The target was a DUF4440 domain-containing protein from Mycolicibacterium: MADELFDVLIALEHRGWQSLCDGTGGDFCRDVLAEDVLLELGDGVIMDRVALTQTLGATQARMPPWTGYQIAGAHLLSVGAKAAAVEYIGTGYPGGGDPAFVATVCSVYRRTGRDWKLVLCRHTG

The starting binder was a 120-residue nanobody: QVQLQESGGGLVQAGGSLRLSCAASGSTFNIYPMGWYRQAPGKQRELVAHSTYGGRTDYADSVKGRFTISRDNAKNTVYLQMNSLKPEDTAVYYCNAEKIISMWVLLDYWGQGTQVTVSS

Modelled complex:
Amino acid sequence: MADELFDVLIALEHRGWQSLCDGTGGDFCRDVLAEDVLLELGDGVIMDRVALTQTLGATQARMPPWTGYQIAGAHLLSVGAKAAAVEYIGTGYPGGGDPAFVATVCSVYRRTGRDWKLVLCRHTG
Amino acid sequence: QVQLQESGGGLVQAGGSLRLSCAASGSTFNIYPMGWYRQAPGKQRELVAHSTYGGRTDYADSVKGRFTISRDNAKNTVYLQMNSLKPEDTAVYYCNAEKIISMWVLLDYWGQGTQVTVSS
């Protein structure tokens, strides 16, 4: 039960990171983000679904140029039948000799029908 | 939050040289590309030069061979050495820093600009 849920949610986290590496982050956001998602980012920036979608297409704020990533130390917090969180250390590699980006990621998911949707993502470094 | 402080602009005769500096302060972790854009009156802002944290550089074709970007990562400072200046280099020069704030988002930070005027 918990292992199956963990596997499902961590697979979504892997899918999210990979989509940013291969330029398909917009598809991931469309498929996996809840309508009411809240993204708590660094430097006090908070985004909702609309803002992130606009950022992925905007000229003023852009997606980081990830060439690879790692997820480490992941664990599950089960909240209830339709809500759970995963927390891990995420590493993004921008390439070009630049240092890795490292953050603690907390992602909260809610089940809607048969699908799990991301409702909260918080990065702390 | 990142603050960018530019210096080194001014008036110079064609063929002369100037050196611009830009220091980043505040929350400076994960600032990777830093560099310079310029905007002449009635024109769009254009890239002049960028330097990644790792030292890769990129230059606009119009300045290649004349301008050199360098970076001091310990001071979060980028420099633009501008040689063989031409009247068409006249513009406001803006410092830019690109910061990764999450897996999703890279933010651009901008200085207020410094005027470079090249007289014939």

Residues are numbered sequentially along each chain, not by an antibody scheme. The site combined a hydrophobic surface, including target Trp17, Leu20, Phe28, Leu41 and Leu52, with charged groups at target Asp43, Arg62 and Asp98. The binder's CDR3 loop made most of the interface, while CDR1 and CDR2 met the target between Pro94 and Phe101. Nothing was measured in a laboratory: the structures were predicted, and each effect was judged from the computed interface.

## Step 1: Position 103

With arginine in place of Met103, the nanobody was expected to be a stronger binder, and it became the running best. Methionine at this CDR3 position had rested against target Trp17, Leu20 and His123, with backbone hydrogen bonds to Trp66 and His123. Arginine preserved all of this and added a salt bridge to target Glu13 and a hydrogen bond to target Tyr88. Its aliphatic stem apparently stood in for methionine while its charged tip reached new polar partners.

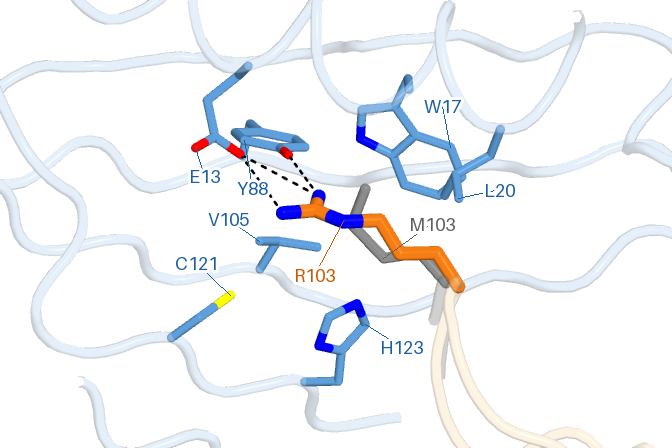
Arginine (orange) in place of binder Met103 (gray), with target residues in blue, including Glu13, Trp17, Leu20, Tyr88 and His123. In every panel, a dashed line is a polar contact in that particular model; the text counts only contacts that most of the models share.

## Step 2: Position 109

Tryptophan in place of Tyr109, at the end of CDR3, was expected to give a weaker binder and was not kept. Tyrosine had formed a hydrogen bond to target Asp43, whereas tryptophan found no lasting partner. Binder Arg103 also lost its backbone bond to target His123. The indole probably could not put a donor where the tyrosine hydroxyl had been.

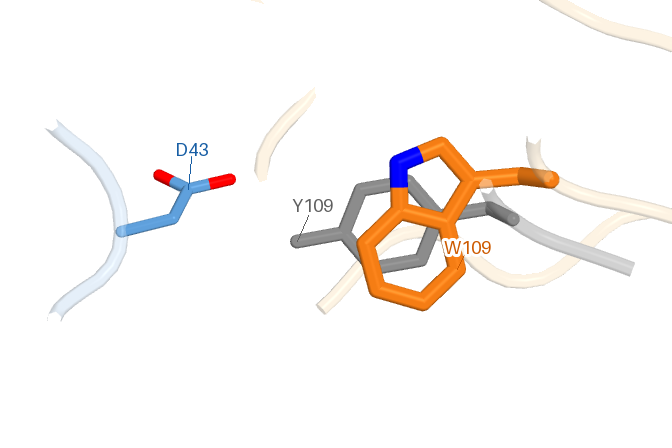
Tryptophan in place of binder Tyr109, shown with target Asp43.

## Step 3: Positions 33 and 98

Glutamate in place of Pro33 in CDR1 came together with leucine in place of Glu98 in CDR3. The result was expected to be a stronger binder, and both swaps were carried forward. Binder Glu98 had formed a salt bridge with target Arg62, and leucine lay against that arginine instead. Proline had made no persistent contact, while the new glutamate just grazed Arg62. Binder Trp104 also gained a backbone hydrogen bond to target Thr59. The pair may have given the arginine a nonpolar neighbour while keeping a negative charge nearby, but neither swap was tested alone.

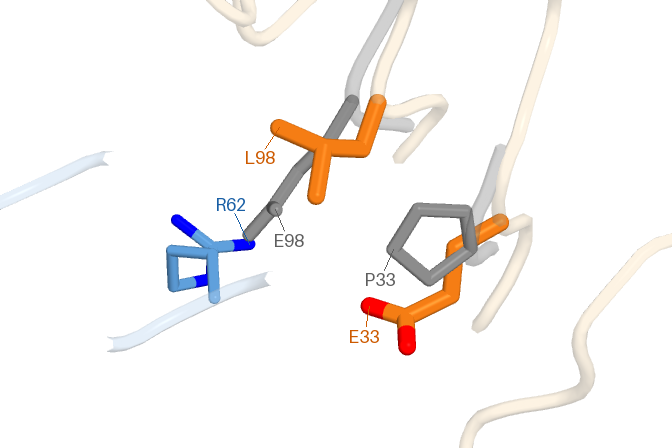
Glutamate in place of binder Pro33 and leucine in place of binder Glu98, shown with target Arg62.

## Step 4: Positions 101 and 104

Glycine in place of Ile101 and isoleucine in place of Trp104, both in CDR3, were expected to make a far weaker binder, so the running best stood. Ile101 had covered target Gly42, Asp43 and Val45 and shared a main-chain hydrogen bond with Gly42; glycine only brushed Leu41 and Gly42. Trp104 had spread across target Leu20, Leu39, Leu41, Leu52, Leu56, Cys121 and His123, of which isoleucine reached only Leu39 and Leu52. New contacts elsewhere did not compensate. Lost hydrophobic burial and a looser backbone were plausible causes, although the shares of the two swaps could not be separated.

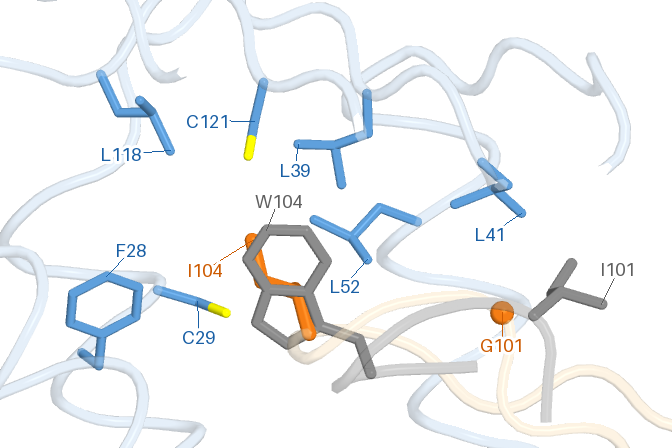
Glycine in place of binder Ile101 and isoleucine in place of binder Trp104, with target residues including Phe28, Leu39, Leu41 and Leu52.

## Step 5: Position 106

The design with phenylalanine in place of Leu106 was expected to be a weaker binder and was set aside. This CDR3 leucine had touched target Thr59, Arg62 and Met63. Phenylalanine kept Thr59 and Met63 but left Arg62, and binder Trp104 lost its backbone bond to Thr59. Although contacts appeared elsewhere, the larger, rigid ring may have nudged the loop into a poorer fit.

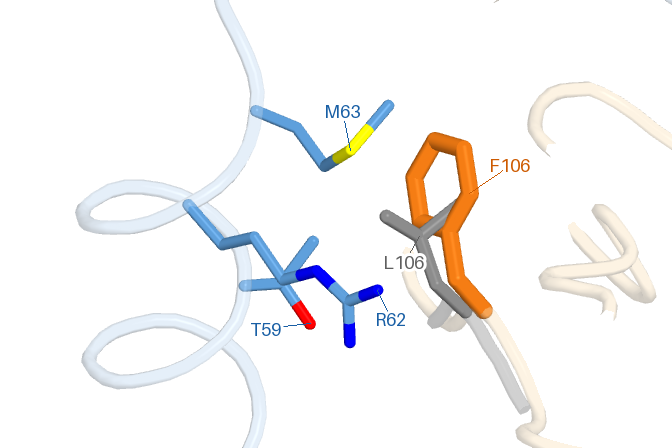
Phenylalanine in place of binder Leu106, shown with target Thr59, Arg62 and Met63.

## Step 6: Position 103

Phenylalanine in place of Arg103 was expected to yield a much weaker binder, and arginine stayed. The ring still met target Trp17, Leu20 and His123, and also reached Gly16. Gone were the salt bridge to target Glu13 and the hydrogen bonds to Tyr88 and Trp66, while binder Trp104 withdrew from target Leu39 and Leu41. Both methionine and phenylalanine had now fared worse than arginine, suggesting that nonpolar contact satisfied only part of this subsite.

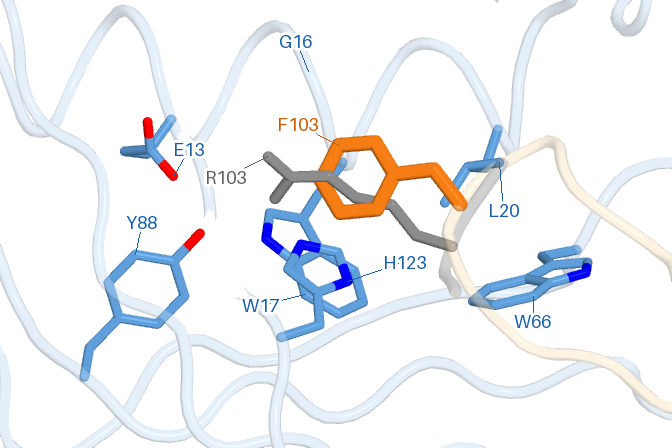
Phenylalanine in place of binder Arg103, with target residues including Glu13, Trp17, Leu20, Tyr88 and His123.

## Step 7: Position 102

With isoleucine in place of Ser102 in CDR3, a far weaker binder was expected, and the swap was dropped. Either side chain lay against target Leu41 and His123, so the direct partners did not explain the difference. Around them, binder Lys99 lost its salt bridge to target Asp43 and binder Ile100 parted from target Trp66, while binder Arg103 and Trp104 picked up new contacts. A side chain branched close to the backbone may have distorted the loop.

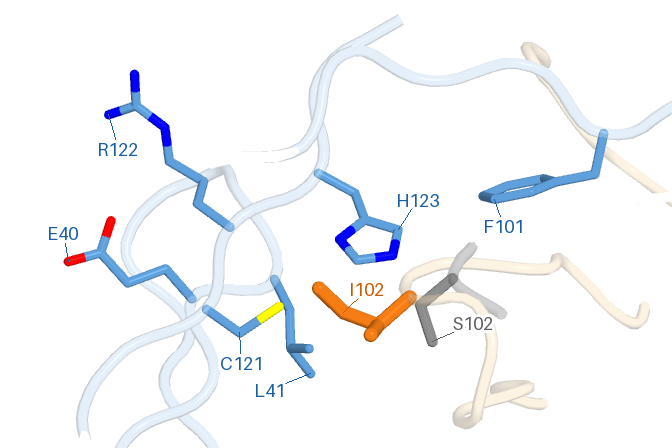
Isoleucine in place of binder Ser102, with target residues including Leu41, Phe101 and His123.

## Step 8: Positions 54 and 99

This step put lysine in place of Gly54 in CDR2 and arginine in place of Lys99 in CDR3. The design was expected to be a much weaker binder, and neither swap was retained. Glycine had made a backbone hydrogen bond to target Asp98, but lysine held no stable contact. Arginine kept the salt bridge to target Asp43 without the close packing of Lys99. In CDR1, Asn30 lost touch with target Phe101, and Tyr32 with target Met63 and Asp98. Conserving the charge pair was evidently not enough, though either swap could have caused the decline.

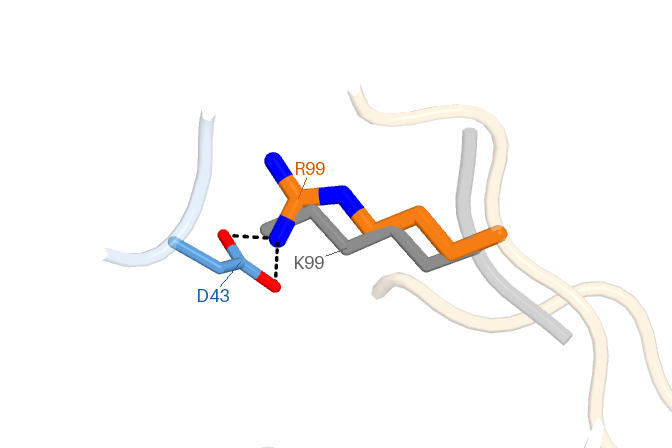
Arginine in place of binder Lys99, shown with target Asp43.

## Step 9: Positions 32 and 100

Phenylalanine in place of Tyr32 in CDR1, combined with serine in place of Ile100 in CDR3, was expected to produce a far weaker binder, leaving the running best unchanged. Phenylalanine kept the tyrosine's contacts with target Met63 and Asp98. Isoleucine had nestled among target Met63, Trp66 and Phe101, whereas serine reached only Phe101. Binder Tyr53 also lost its backbone bond to target Asp98. The contacts pointed to a poorly filled hydrophobic patch at binder position 100, but no variant isolated that swap.

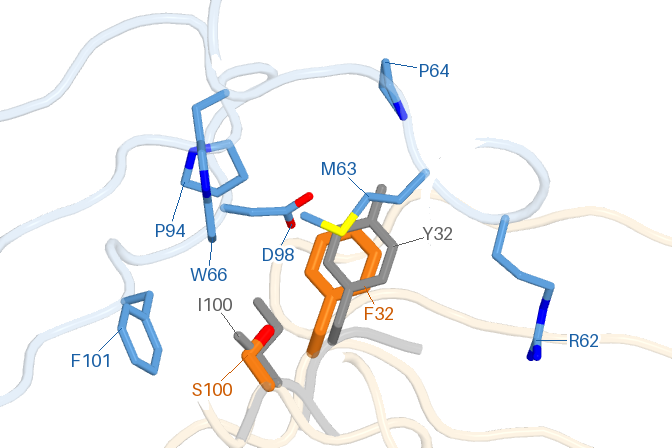
Phenylalanine in place of binder Tyr32 and serine in place of binder Ile100, with target residues including Met63, Trp66, Asp98 and Phe101.

## Step 10: Position 109

Carrying leucine in place of Tyr109, the nanobody was expected to be a weaker binder, so tyrosine remained. The hydrogen bond to target Asp43 disappeared, and leucine made no regular contact of its own. A new bond from binder Asn96 to target Arg62 did not offset this. Tryptophan and leucine differed greatly in shape yet both fell short, which implicated the missing hydroxyl.

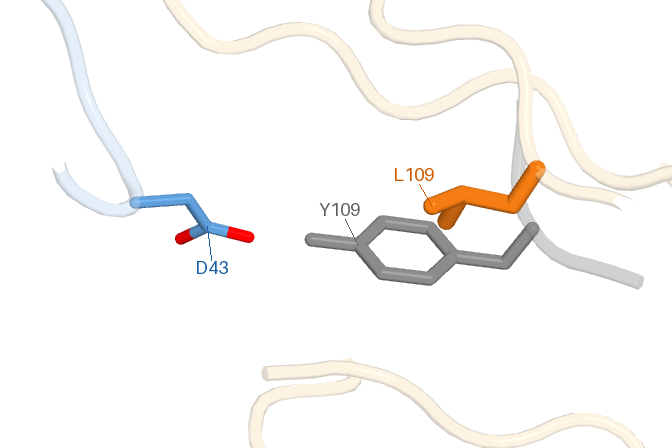
Leucine in place of binder Tyr109, shown with target Asp43.

## Step 11: Position 53

Arginine in place of Tyr53 in CDR2 was expected to make a much weaker binder and was discarded. Like tyrosine, it leaned on target Pro99, but it exchanged a backbone hydrogen bond to target Asp98 for a bond to the Pro99 main chain. Binder Asn30 came away from target Phe101, and binder Tyr32 from target Met63 and Asp98. An aromatic ring against the proline may have helped to seat CDR1 in a way that flexible arginine could not.

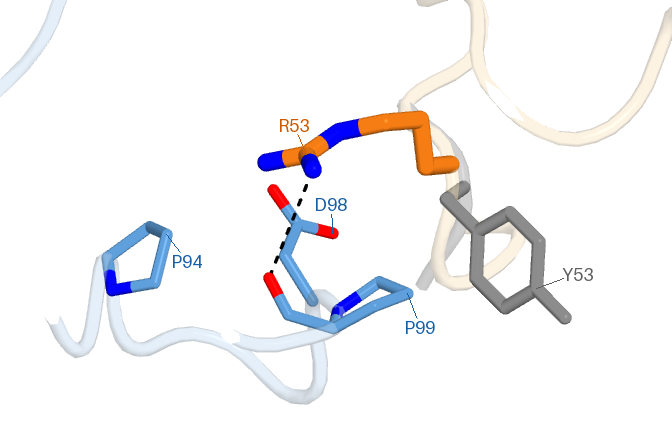
Arginine in place of binder Tyr53, shown with target Pro94, Asp98 and Pro99.

## Step 12: Positions 53 and 102

With phenylalanine in place of Tyr53 and glycine in place of Ser102, the design was expected to be about as strong a binder as the running best, which it did not replace. Phenylalanine reproduced the tyrosine's contacts with target Asp98 and Pro99, while glycine only skimmed target Leu41, Phe101 and His123. Elsewhere, gains by binder Arg103 and Trp104 accompanied losses by binder Asn30, Thr52 and Ile101. Unless the swaps had opposing effects that cancelled, neither the tyrosine hydroxyl nor the serine side chain seemed essential.

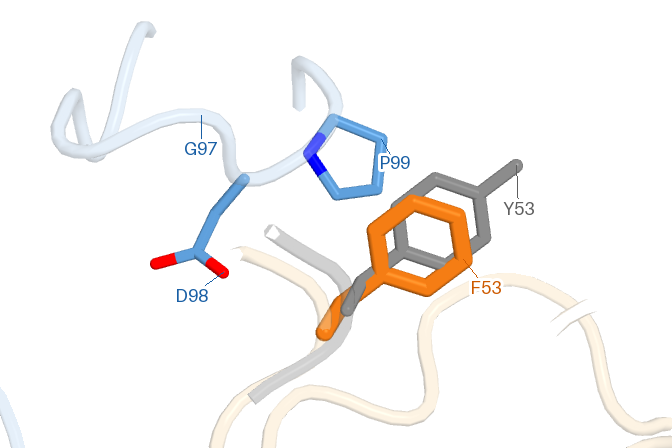
Phenylalanine in place of binder Tyr53, shown with target Gly97, Asp98 and Pro99.

## Step 13: Position 32

Histidine in place of Tyr32 was expected to give a stronger binder, and this design became the running best. Tyrosine had lain against target Met63 and Asp98. Histidine gave up Met63 but stayed on Asp98 and formed a hydrogen bond to it. Binder Thr52, Tyr53 and Gly54 lost their hydrogen bonds to that aspartate, although Tyr53 now rested against it. Binder Asn30 gained a bond to the backbone of target Ala100, and binder Ile100 reached target Pro94. The compact polar ring probably suited the acidic loop better and let its neighbours resettle.

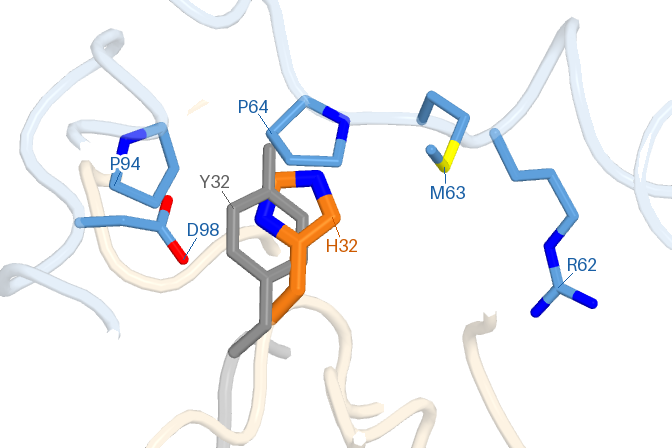
Histidine in place of binder Tyr32, with target residues including Met63, Pro94 and Asp98.

## Step 14: Position 102

The variant with arginine in place of Ser102 was expected to be a weaker binder and went no further. Arginine retained target Leu41 and His123 and extended to target Phe101. Amid other shifts, binder Lys99 loosened against target Asp43 and binder Ile100 left target Trp66, echoing the isoleucine swap. Larger residues here seemed to disturb their neighbours, with flexible arginine perhaps easier to accommodate than branched isoleucine.

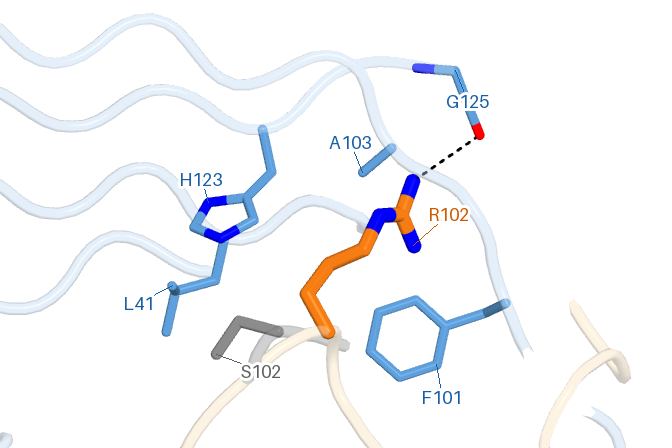
Arginine in place of binder Ser102, with target residues including Leu41, Phe101 and His123.

## Step 15: Position 106

With glycine in place of Leu106, a binder of roughly equal strength was expected, and leucine was retained. Contact with target Met63 gave way to a backbone hydrogen bond to target Thr59, and nearby CDR3 residues both gained and lost partners. These adjustments may have balanced the missing side chain. The position appeared to tolerate trimming better than the added bulk of phenylalanine.

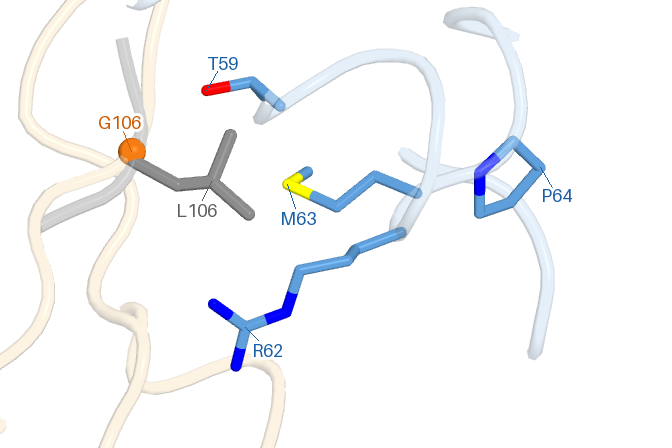
Glycine in place of binder Leu106, shown with target Thr59, Arg62, Met63 and Pro64.

## The resulting design

The best design overall came from step 13 and was expected to be a far stronger binder than the start, with a confidently predicted interface. It carried His32, Glu33, Leu98 and Arg103, and its Glu33 now formed a salt bridge with target Arg62.

Its sequence was: QVQLQESGGGLVQAGGSLRLSCAASGSTFNIHEMGWYRQAPGKQRELVAHSTYGGRTDYADSVKGRFTISRDNAKNTVYLQMNSLKPEDTAVYYCNALKIISRWVLLDYWGQGTQVTVSS

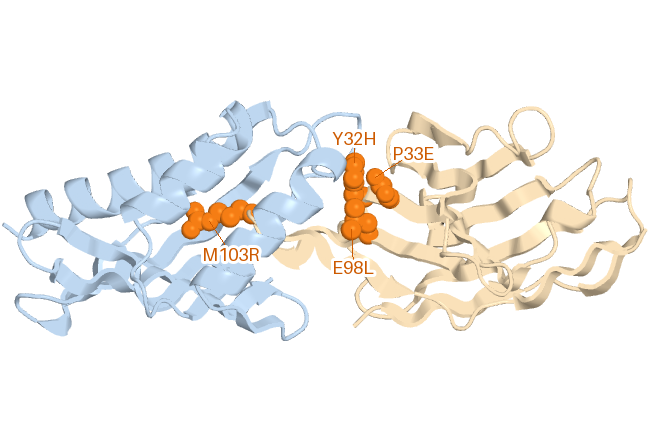
The whole final complex, with the target in pale blue, the binder in pale orange and the side chains that differ from the start as orange spheres.

## What the predictions favored

The predictions favored a CDR3 that combined hydrophobic bulk with well-placed polar groups. The clearest preference was arginine at binder position 103, which lay along target Trp17 and Leu20 while reaching Glu13 and Tyr88. Binder Ile100, Ile101 and Trp104 supplied much of the nonpolar contact, and designs that shrank them fared far worse, though always in paired swaps. Target Asp43 was best served by binder Lys99 and the hydroxyl of Tyr109, and target Arg62 by binder Glu33 and Leu98 together, alongside Asp108. At the target's Asp98 and Pro99, the preferred binder residues were histidine at 32 and an aromatic ring at 53, with glycine retained at 54.

The predictions argued against enlarging binder Ser102, putting phenylalanine at 106 or arginine at 53, and giving up the charged tip at 103 or the hydroxyl at 109. They tended to favor side chains that met their own partners without pulling neighbouring residues off the target.